The target is a DUF6894 domain-containing protein from Bradyrhizobium.

Target sequence: MATRYYFDIRNGEELYADRQGIELRDEETAAHEAMQSLLSMANDNPPLDKHNSLAFEVRTDQGPLFQVSLNRGITRR

Starting nanobody, numbered sequentially along the chain: QLQLVESGGGLVQAGGSMRLSCAASRNILLYSLGWHRQAPGKQRELVAKIESSIITYADSVKGRFTISRDNTKNTVYLQMNSLKVEDTAVYYCAARRYISGEVYWGQGTQVTVSS

Computed backbone of the complex, before any changes:
């Protein structure tokens, strides 16, 4: 059974809601898609010179499920 | 949902330069971005895209055109230098949503290069 998953994007404190979603086979598929897409999005949008966090907050019509996140930064020593 | 509006087109002499802009109604962080063009009687073709850290240009425009994005202004640009009559076309901004692959198109802006 396909389920509609929504992939809200969190960039720092800003949340961009996914109002359309996509039907996927299961939660494992949704997690895989989120991880691959997050890497592509991060690559297209280079980090600022501070810590930068990007995440997919994944939900269904039944509510939130999980988050996939990427933290990028340069720490000087 | 996403709306794209191109601007900056018009008439230019061969050898000239022009910059196209594409304003997006939503944060362009959410999309990979590109430009396509369609000359009269021809199929729409890719001009430039930014995808997965790779910038791809059509062979016919390499070294002359530059694509860039400004996430703070929700805008993508196409800088076109050393324009040729063959570059005459309607230019379309395109955005592909990362997660779903859905593609959104602008309505286009005409670029006409006169000899």
């Amino acid at each position: 059974m396909a389920t509609r998953y929504y992939f809200d994007i969190r960039n720092g404190e800003e949340l961009y809601a996914d109002r359309q979603g996509i039907e996927l086979r299961d939660e494992e598929t949704a997690a895989h898609e989120a991880m691959q897409s997050l890497l592509s999005m991060a690559n297209d949008n280079p980090p600022l010179d501070k810590h930068n966090s990007l995440a997919f907050e994944v939900r269904t019509d039944q509510g939130p499920l999980f988050q996939v996140s990427l933290n990028r930064g340069i720490t000087r020593r | 949902q996403l709306q794209l509006v191109e601007s900056g087109g018009g008439l230019v002499q061969a050898g000239g330069s022009m910059r196209l802009s594409c304003a997006a109604s939503r944060n362009i962080l959410l999309y990979s971005l590109g430009w396509h063009r369609q000359a009269p009687g021809k199929q729409r073709e890719l001009v430039a895209k930014i995808e997965s850290s790779i910038i791809t240009y059509a062979d016919s425009v390499k070294g002359r055109f530059t694509i860039s994005r400004d996430n703070t202004k929700n805008t993508v640009y196409l800088q076109m230098n050393s324009l040729k009559v063959e570059d005459t076309a309607v230019y379309y901004c395109a955005a592909r949503r990362y997660i779903s692959g859905e593609v959104y198109w602008g309505q286009g802006t005409q670029v006409t290069v006169s000899s």

Every structure and binding outcome described here is computed rather than measured.

The first variant, Ile99→Gly in the binder's CDR3, is annotated as reducing predicted affinity. Ile99 rests against the target's Phe7, Glu33 and Phe56, and with glycine there the model finds no reliable way to dock the binder. Glycine has no side chain to cover the two aromatic rings and also makes the loop more flexible, either of which could explain the loss. The starting sequence remains the best design so far.

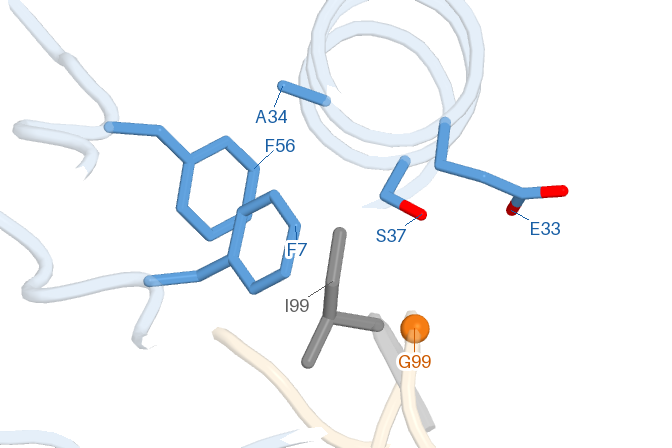
Ile99→Gly laid onto the earlier design's pose, with the old side chain in gray, the new residue in orange, and target Phe7, Glu33, Ser37 and Phe56 in blue. These views use one predicted model apiece and draw its polar contacts as dashes; the description keeps to bonds found in a majority of the models.

In the computational screen, the neighboring CDR3 edit Ser100→Arg is predicted to weaken binding. Serine only grazes the target's Ile22, and the arginine variant has no dependable bound structure. A long, charged side chain may be hard to accommodate beside this nonpolar residue, so serine stays.

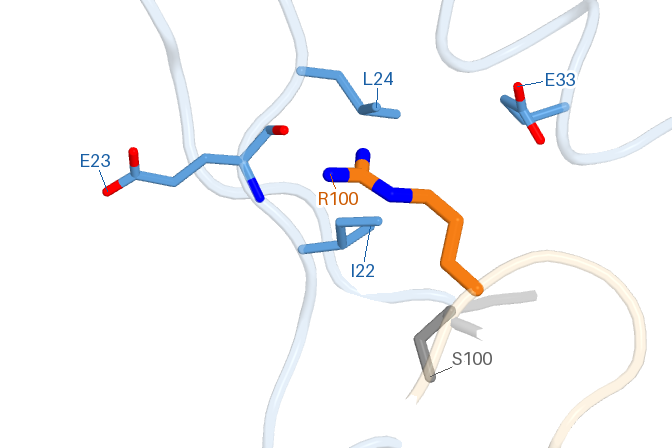
Ser100→Arg laid onto the earlier design's pose, near target Ile22, Glu23, Leu24 and Glu33.

For Arg26→Gln in CDR1, the model expects binding to hold about level. Arg26 lies close to the target's Arg19, another positive charge, whereas glutamine makes no lasting contact with the target. Removing a like charge might seem helpful, but flexible arginines can be screened by water, and this repulsion probably costs little. The edit is not carried forward.

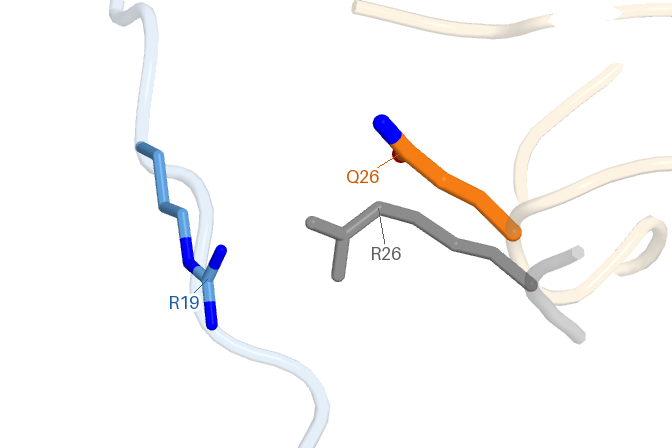
Arg26→Gln beside target Arg19.

Predicted affinity for the CDR3 variant Tyr98→Arg goes down. Tyr98 lies against the target's Ser40, Met41 and Asp44, hydrogen-bonds to Asp44, and uses its backbone to bond to Ser37. Arginine could in principle pair with Asp44, yet no convincing complex emerges. The broad ring seems to suit this helical surface better than a flexible, charged chain does.

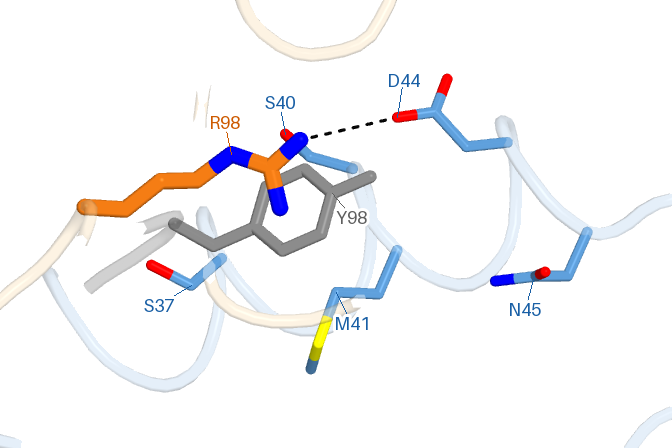
Tyr98→Arg with target Ser37, Ser40, Met41, Asp44 and Asn45.

With Tyr98→Leu in place instead, the binder is expected to hold the target more loosely. Leucine is hydrophobic, but it has neither the flat ring nor a hydroxyl to offer the target's Asp44, and the binder's placement again becomes uncertain. Nonpolar bulk alone appears insufficient, and Tyr98 is kept.

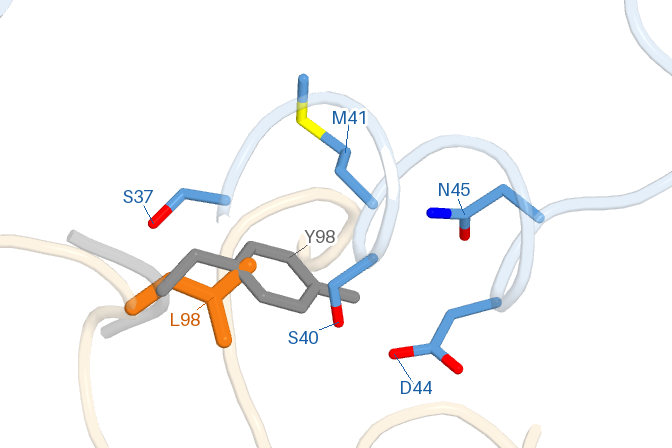
Tyr98→Leu with target Ser37, Ser40, Met41, Asp44 and Asn45.

Introduced into the binder, Ile99→Trp compromises predicted affinity. An aromatic residue might look like a natural partner for the target's Phe7 and Phe56, but isoleucine's packing gives way to a complex the model cannot settle. Since glycine also fares worse, the site probably needs filling but has too little room for tryptophan's double ring. Isoleucine stays.

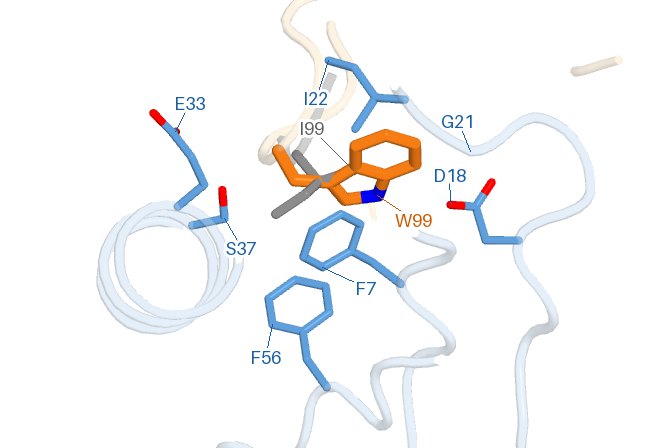
Ile99→Trp among target residues including Phe7, Ile22, Glu33 and Phe56.

The computed annotation for Ser52→His, in CDR2, is affinity-reducing. Ser52 hydrogen-bonds through its backbone to the target's Asp44. Histidine has the same backbone groups, but the variant yields no trustworthy arrangement, perhaps because its ring crowds a place where the loop comes close to the target helix. The edit is dropped.

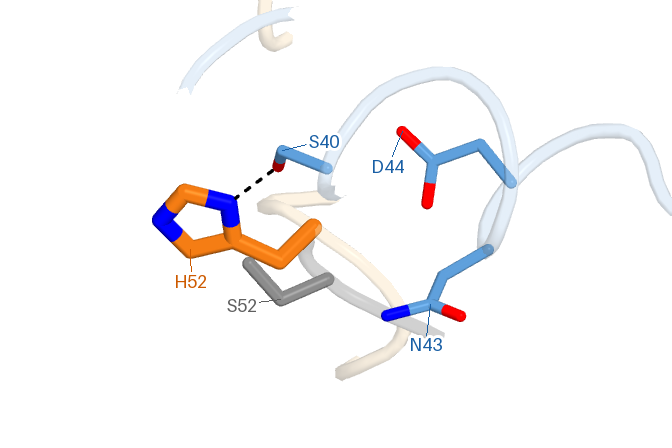
Ser52→His near target Ser40, Asn43 and Asp44.

In the screen, Ser52→Asn is predicted to strengthen binding. The backbone hydrogen bond to the target's Asp44 is present before and after, so the contacts do not explain the gain. A compact amide may simply suit these polar surroundings. The Asn52 variant becomes the best design so far.

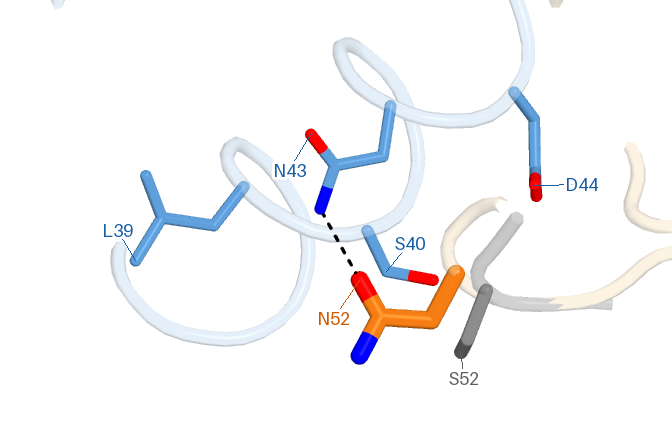
Ser52→Asn near target Leu39, Ser40, Asn43 and Asp44.

For Asn52→Gln, the model expects binding to fall sharply. Where asparagine supports the backbone bond to the target's Asp44, glutamine leaves the binder without a well-defined position. The two side chains carry the same amide and differ by a single methylene group. Together with the histidine result, this suggests a tight limit on size, and Asn52 is retained.

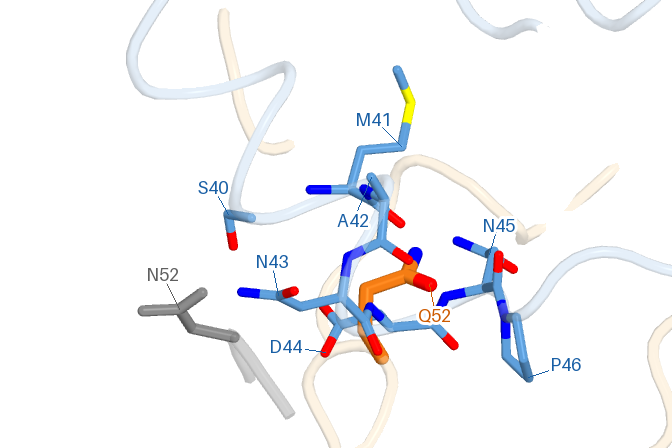
Asn52→Gln laid onto the earlier design's pose, beside the target stretch from Ser40 to Pro46.

Predicted affinity goes down for Leu29→Val in CDR1. In the best design so far, Leu29 touches the target's Asn11, Tyr16 and Asn45, while the valine variant cannot be docked with confidence. Valine is also nonpolar, but it is shorter and branches nearer the backbone, so it may be unable to span those residues. Leucine stays.

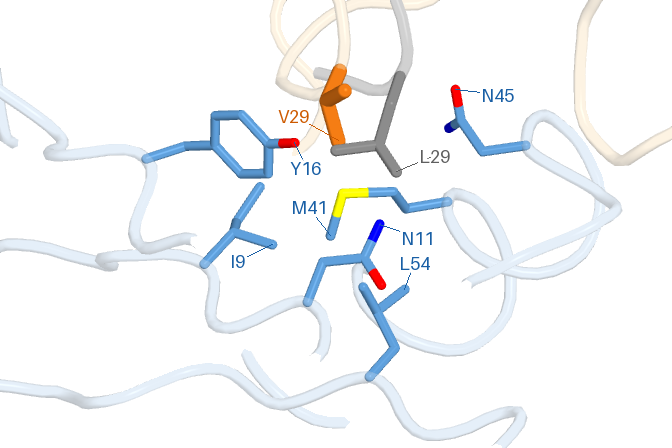
Leu29→Val with target Ile9, Asn11, Tyr16, Met41 and Asn45.

Once Leu30→Phe is made in CDR1, the binder is predicted to hold the target more tightly. Leucine reaches only the target's Ile9, whereas phenylalanine keeps that contact and extends across Tyr16, Ala17 and Asp18. Elsewhere, binder Arg97 gains packing against target Gln20 and a hydrogen bond to the backbone of Gly21, while binder Leu29 and Ile99 lose touch with target Asn11 and Ser37, respectively. The ring's wider coverage, perhaps helped by the new arginine contacts, appears to outweigh those losses. The best design so far now carries Phe30 and Asn52.

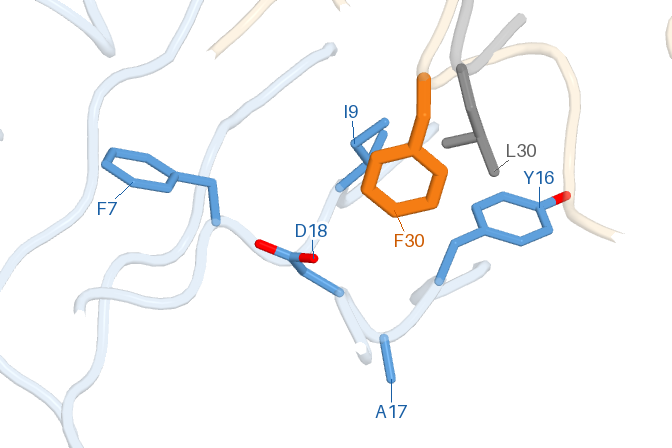
Leu30→Phe with target Phe7, Ile9, Tyr16, Ala17 and Asp18.

Introduced into this design, Phe30→Tyr severely compromises predicted affinity. The ring still meets the target's Ile9 and Tyr16, and the new hydroxyl hydrogen-bonds to the backbone of Tyr16 and Ala17, but packing against Ala17 and Asp18 disappears. Binder Ile99 also regains its contact with target Ser37. Added hydrogen bonds need not be a net gain: the hydroxyl must give up water to form them, and it may pull the ring from a better position. Phe30 is kept.

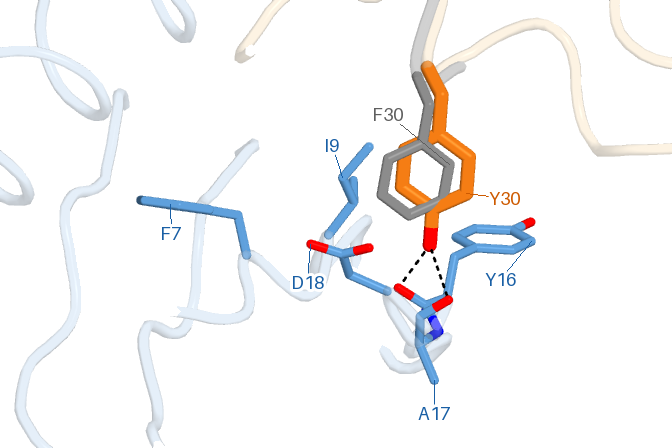
Phe30→Tyr with target Phe7, Ile9, Tyr16, Ala17 and Asp18.

Ser100→Phe is annotated as strongly reducing predicted affinity. In place of serine's glancing contact with the target's Ile22, phenylalanine presses against Ile22, Leu24 and Glu33, and its backbone bonds to Glu33. However, the binder shifts on the target, and its Arg97 loses the hydrogen bond to target Gly21. The local gains seem to come at the expense of the overall fit. As arginine is also disfavored here, a small residue probably suits position 100, and serine remains.

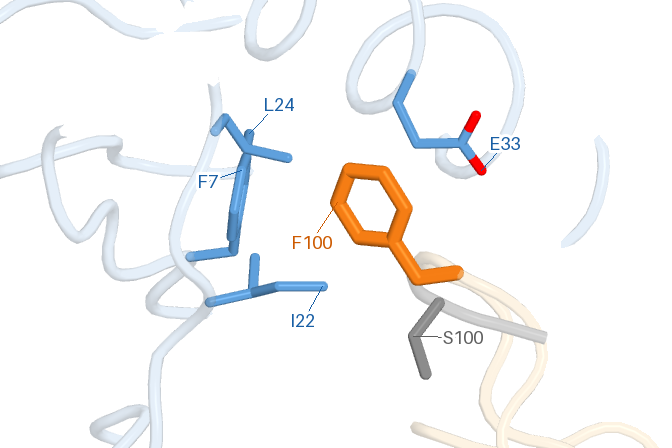
Ser100→Phe with target Phe7, Ile22, Leu24 and Glu33.

The screen predicts that Arg97→His, in CDR3, greatly weakens binding. Arg97 forms a salt bridge with the target's Asp18, lies along Gln20 and hydrogen-bonds to the backbone of Gly21. With histidine, no reliable complex is found. Being shorter and mostly uncharged at neutral pH, histidine is probably unable to engage this target loop in the same way, and the edit is set aside.

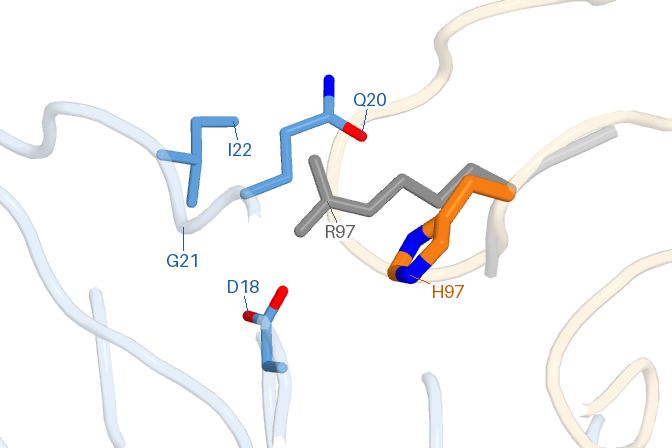
Arg97→His laid onto the earlier design's pose, near target Asp18, Gln20, Gly21 and Ile22.

For Arg97→Lys, the model expects binding to fall. Lysine keeps the positive charge but only brushes the target's Asp18 and Gln20. Binder Phe30 also loses contact with Asp18, and binder Tyr104 loses its hydrogen bond to Gln20, although Leu29 and Ile99 pick up packing against target Met41 and Glu33, respectively. Charge alone seems insufficient without arginine's flat guanidinium group, which can donate hydrogen bonds in several directions. Arg97 stays.

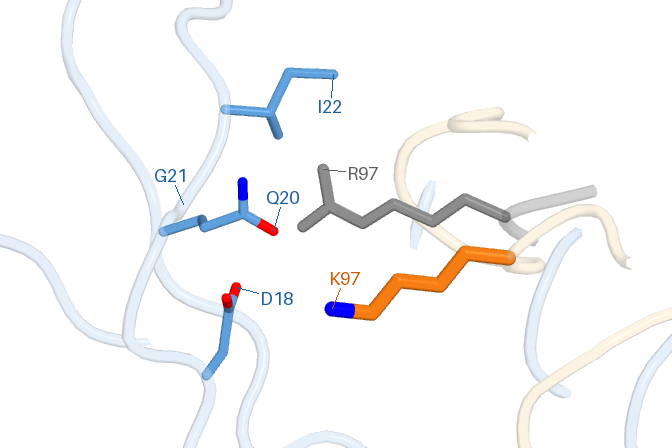
Arg97→Lys near target Asp18, Gln20, Gly21 and Ile22.

Predicted affinity for the Ile99→Met variant drops steeply. Ile99 sits against the target's Phe7 and Phe56 in the best design so far, and methionine leaves the binding arrangement unresolved. The two are similar in size and both nonpolar, but methionine is unbranched and more flexible. Alongside glycine and tryptophan, it points to a preference for the compact, branched shape of isoleucine, which is retained.

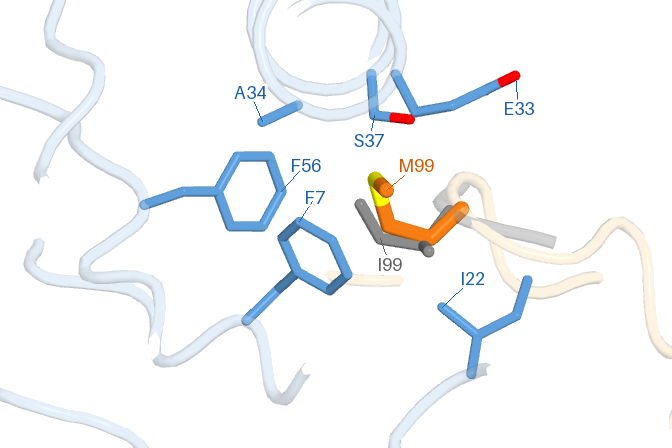
Ile99→Met with target Phe7, Ile22, Glu33, Ser37 and Phe56.

With Arg97→Asn in place, the binder is expected to hold the target far more loosely. Asparagine can form hydrogen bonds, but it has neither the charge to pair with the target's Asp18 nor arginine's reach toward Gly21, and the model cannot place the variant securely. Lysine's smaller penalty, compared with histidine and asparagine, suggests that length and charge preserve part of arginine's contribution. Arg97 is again kept.

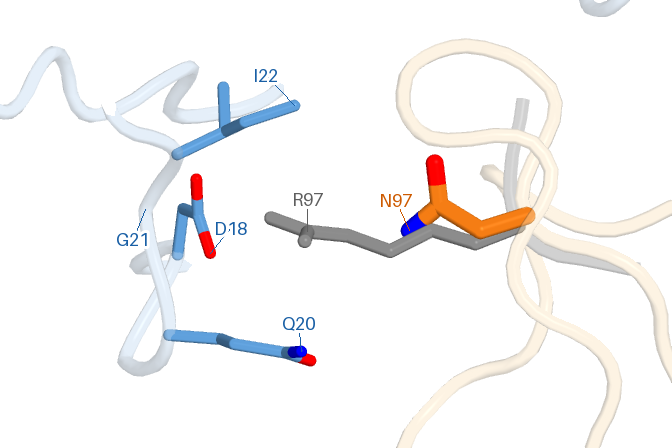
Arg97→Asn laid onto the earlier design's pose, near target Asp18, Gln20, Gly21 and Ile22.

Introduced into CDR1, Leu29→His lowers predicted affinity. Leucine at this stage contacts the target's Ile9, Tyr16 and Asn45, while histidine keeps only Tyr16. A rigid, polar ring is probably a poorer partner for Ile9 and, like valine, seems unable to cover the patch that leucine spans. The edit is not carried forward.

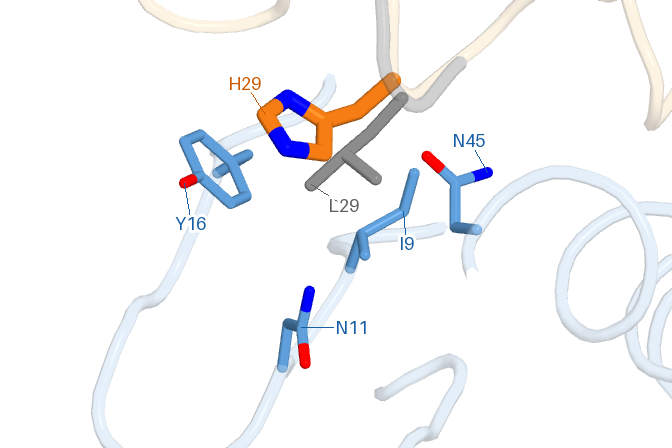
Leu29→His with target Ile9, Asn11, Tyr16 and Asn45.

The computed annotation for Ser53→Gly, in CDR2, is strongly affinity-enhancing. Serine touches the target's Asn43 and bonds through its backbone to Asp44, and glycine keeps only the backbone bond. The contacts therefore do not account for the improvement. Glycine can adopt backbone angles that are costly for other residues, so it may relieve strain or crowding where the loop meets the end of the target helix. This edit is kept.

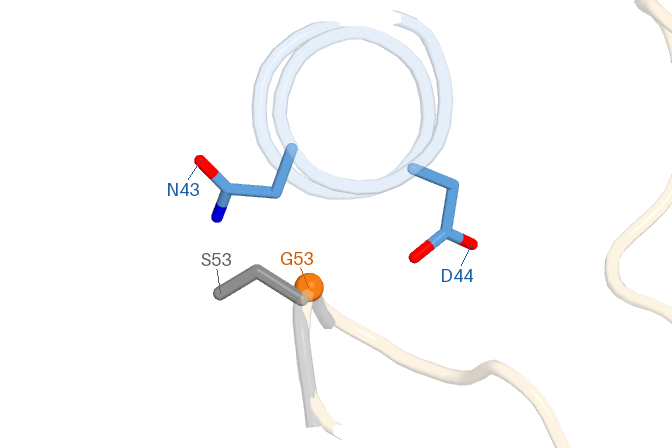
Ser53→Gly beside target Asn43 and Asp44.

The best design overall combines Leu30→Phe, Ser52→Asn and Ser53→Gly, and it is predicted to bind far better than the starting nanobody. Its interface is modelled with confidence and includes a hydrogen bond from binder Asn52 to target Ser40, which may be part of why asparagine suits that position.

Final sequence: QLQLVESGGGLVQAGGSMRLSCAASRNILFYSLGWHRQAPGKQRELVAKIENGIITYADSVKGRFTISRDNTKNTVYLQMNSLKVEDTAVYYCAARRYISGEVYWGQGTQVTVSS

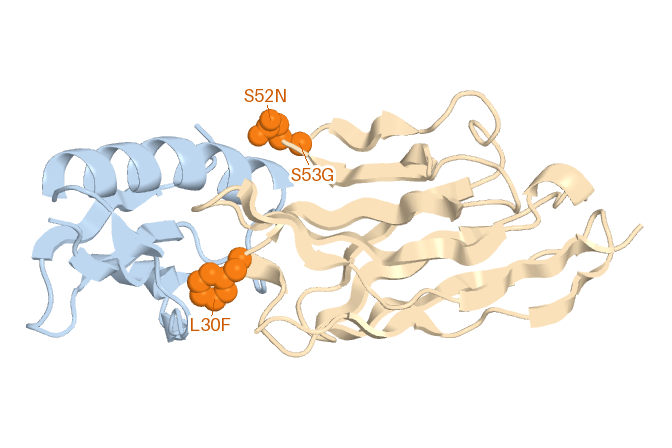
The whole final complex, with the target in pale blue, the binder in pale orange, and the side chains that differ from the start as orange spheres.

Against this target, the predictions favor a binder anchored by three consecutive CDR3 residues. Position 97 calls for arginine, whose charge and hydrogen bonding suit the target loop from Asp18 to Gly21, with binder Tyr104 adding a bond to Gln20. Position 98 calls for tyrosine, lying along the target helix at Ser40 and Met41 and bonding to Asp44. Position 99 calls for a compact, branched hydrophobic side chain against target Phe7 and Phe56, and isoleucine is the best of those tried.

In CDR1, the predictions favor nonpolar coverage of the target's Ile9 and Tyr16, with leucine at position 29 and phenylalanine at position 30. In CDR2, they favor small residues whose backbones can bond to target Asp44, namely asparagine at 52 and glycine at 53. Removing the binder's positive charge at position 26 makes little predicted difference.

The modelled results argue against large side chains at binder positions 52 and 100, polar rings at 29 and 30, and either emptying or overfilling the site at 99. They also argue against assuming that a similar residue will do, since lysine for Arg97, methionine for Ile99, glutamine for Asn52 and tyrosine for Phe30 all lower predicted affinity. What the predictions favor is a close match of side-chain size and shape at each site, even over alternatives that add contacts.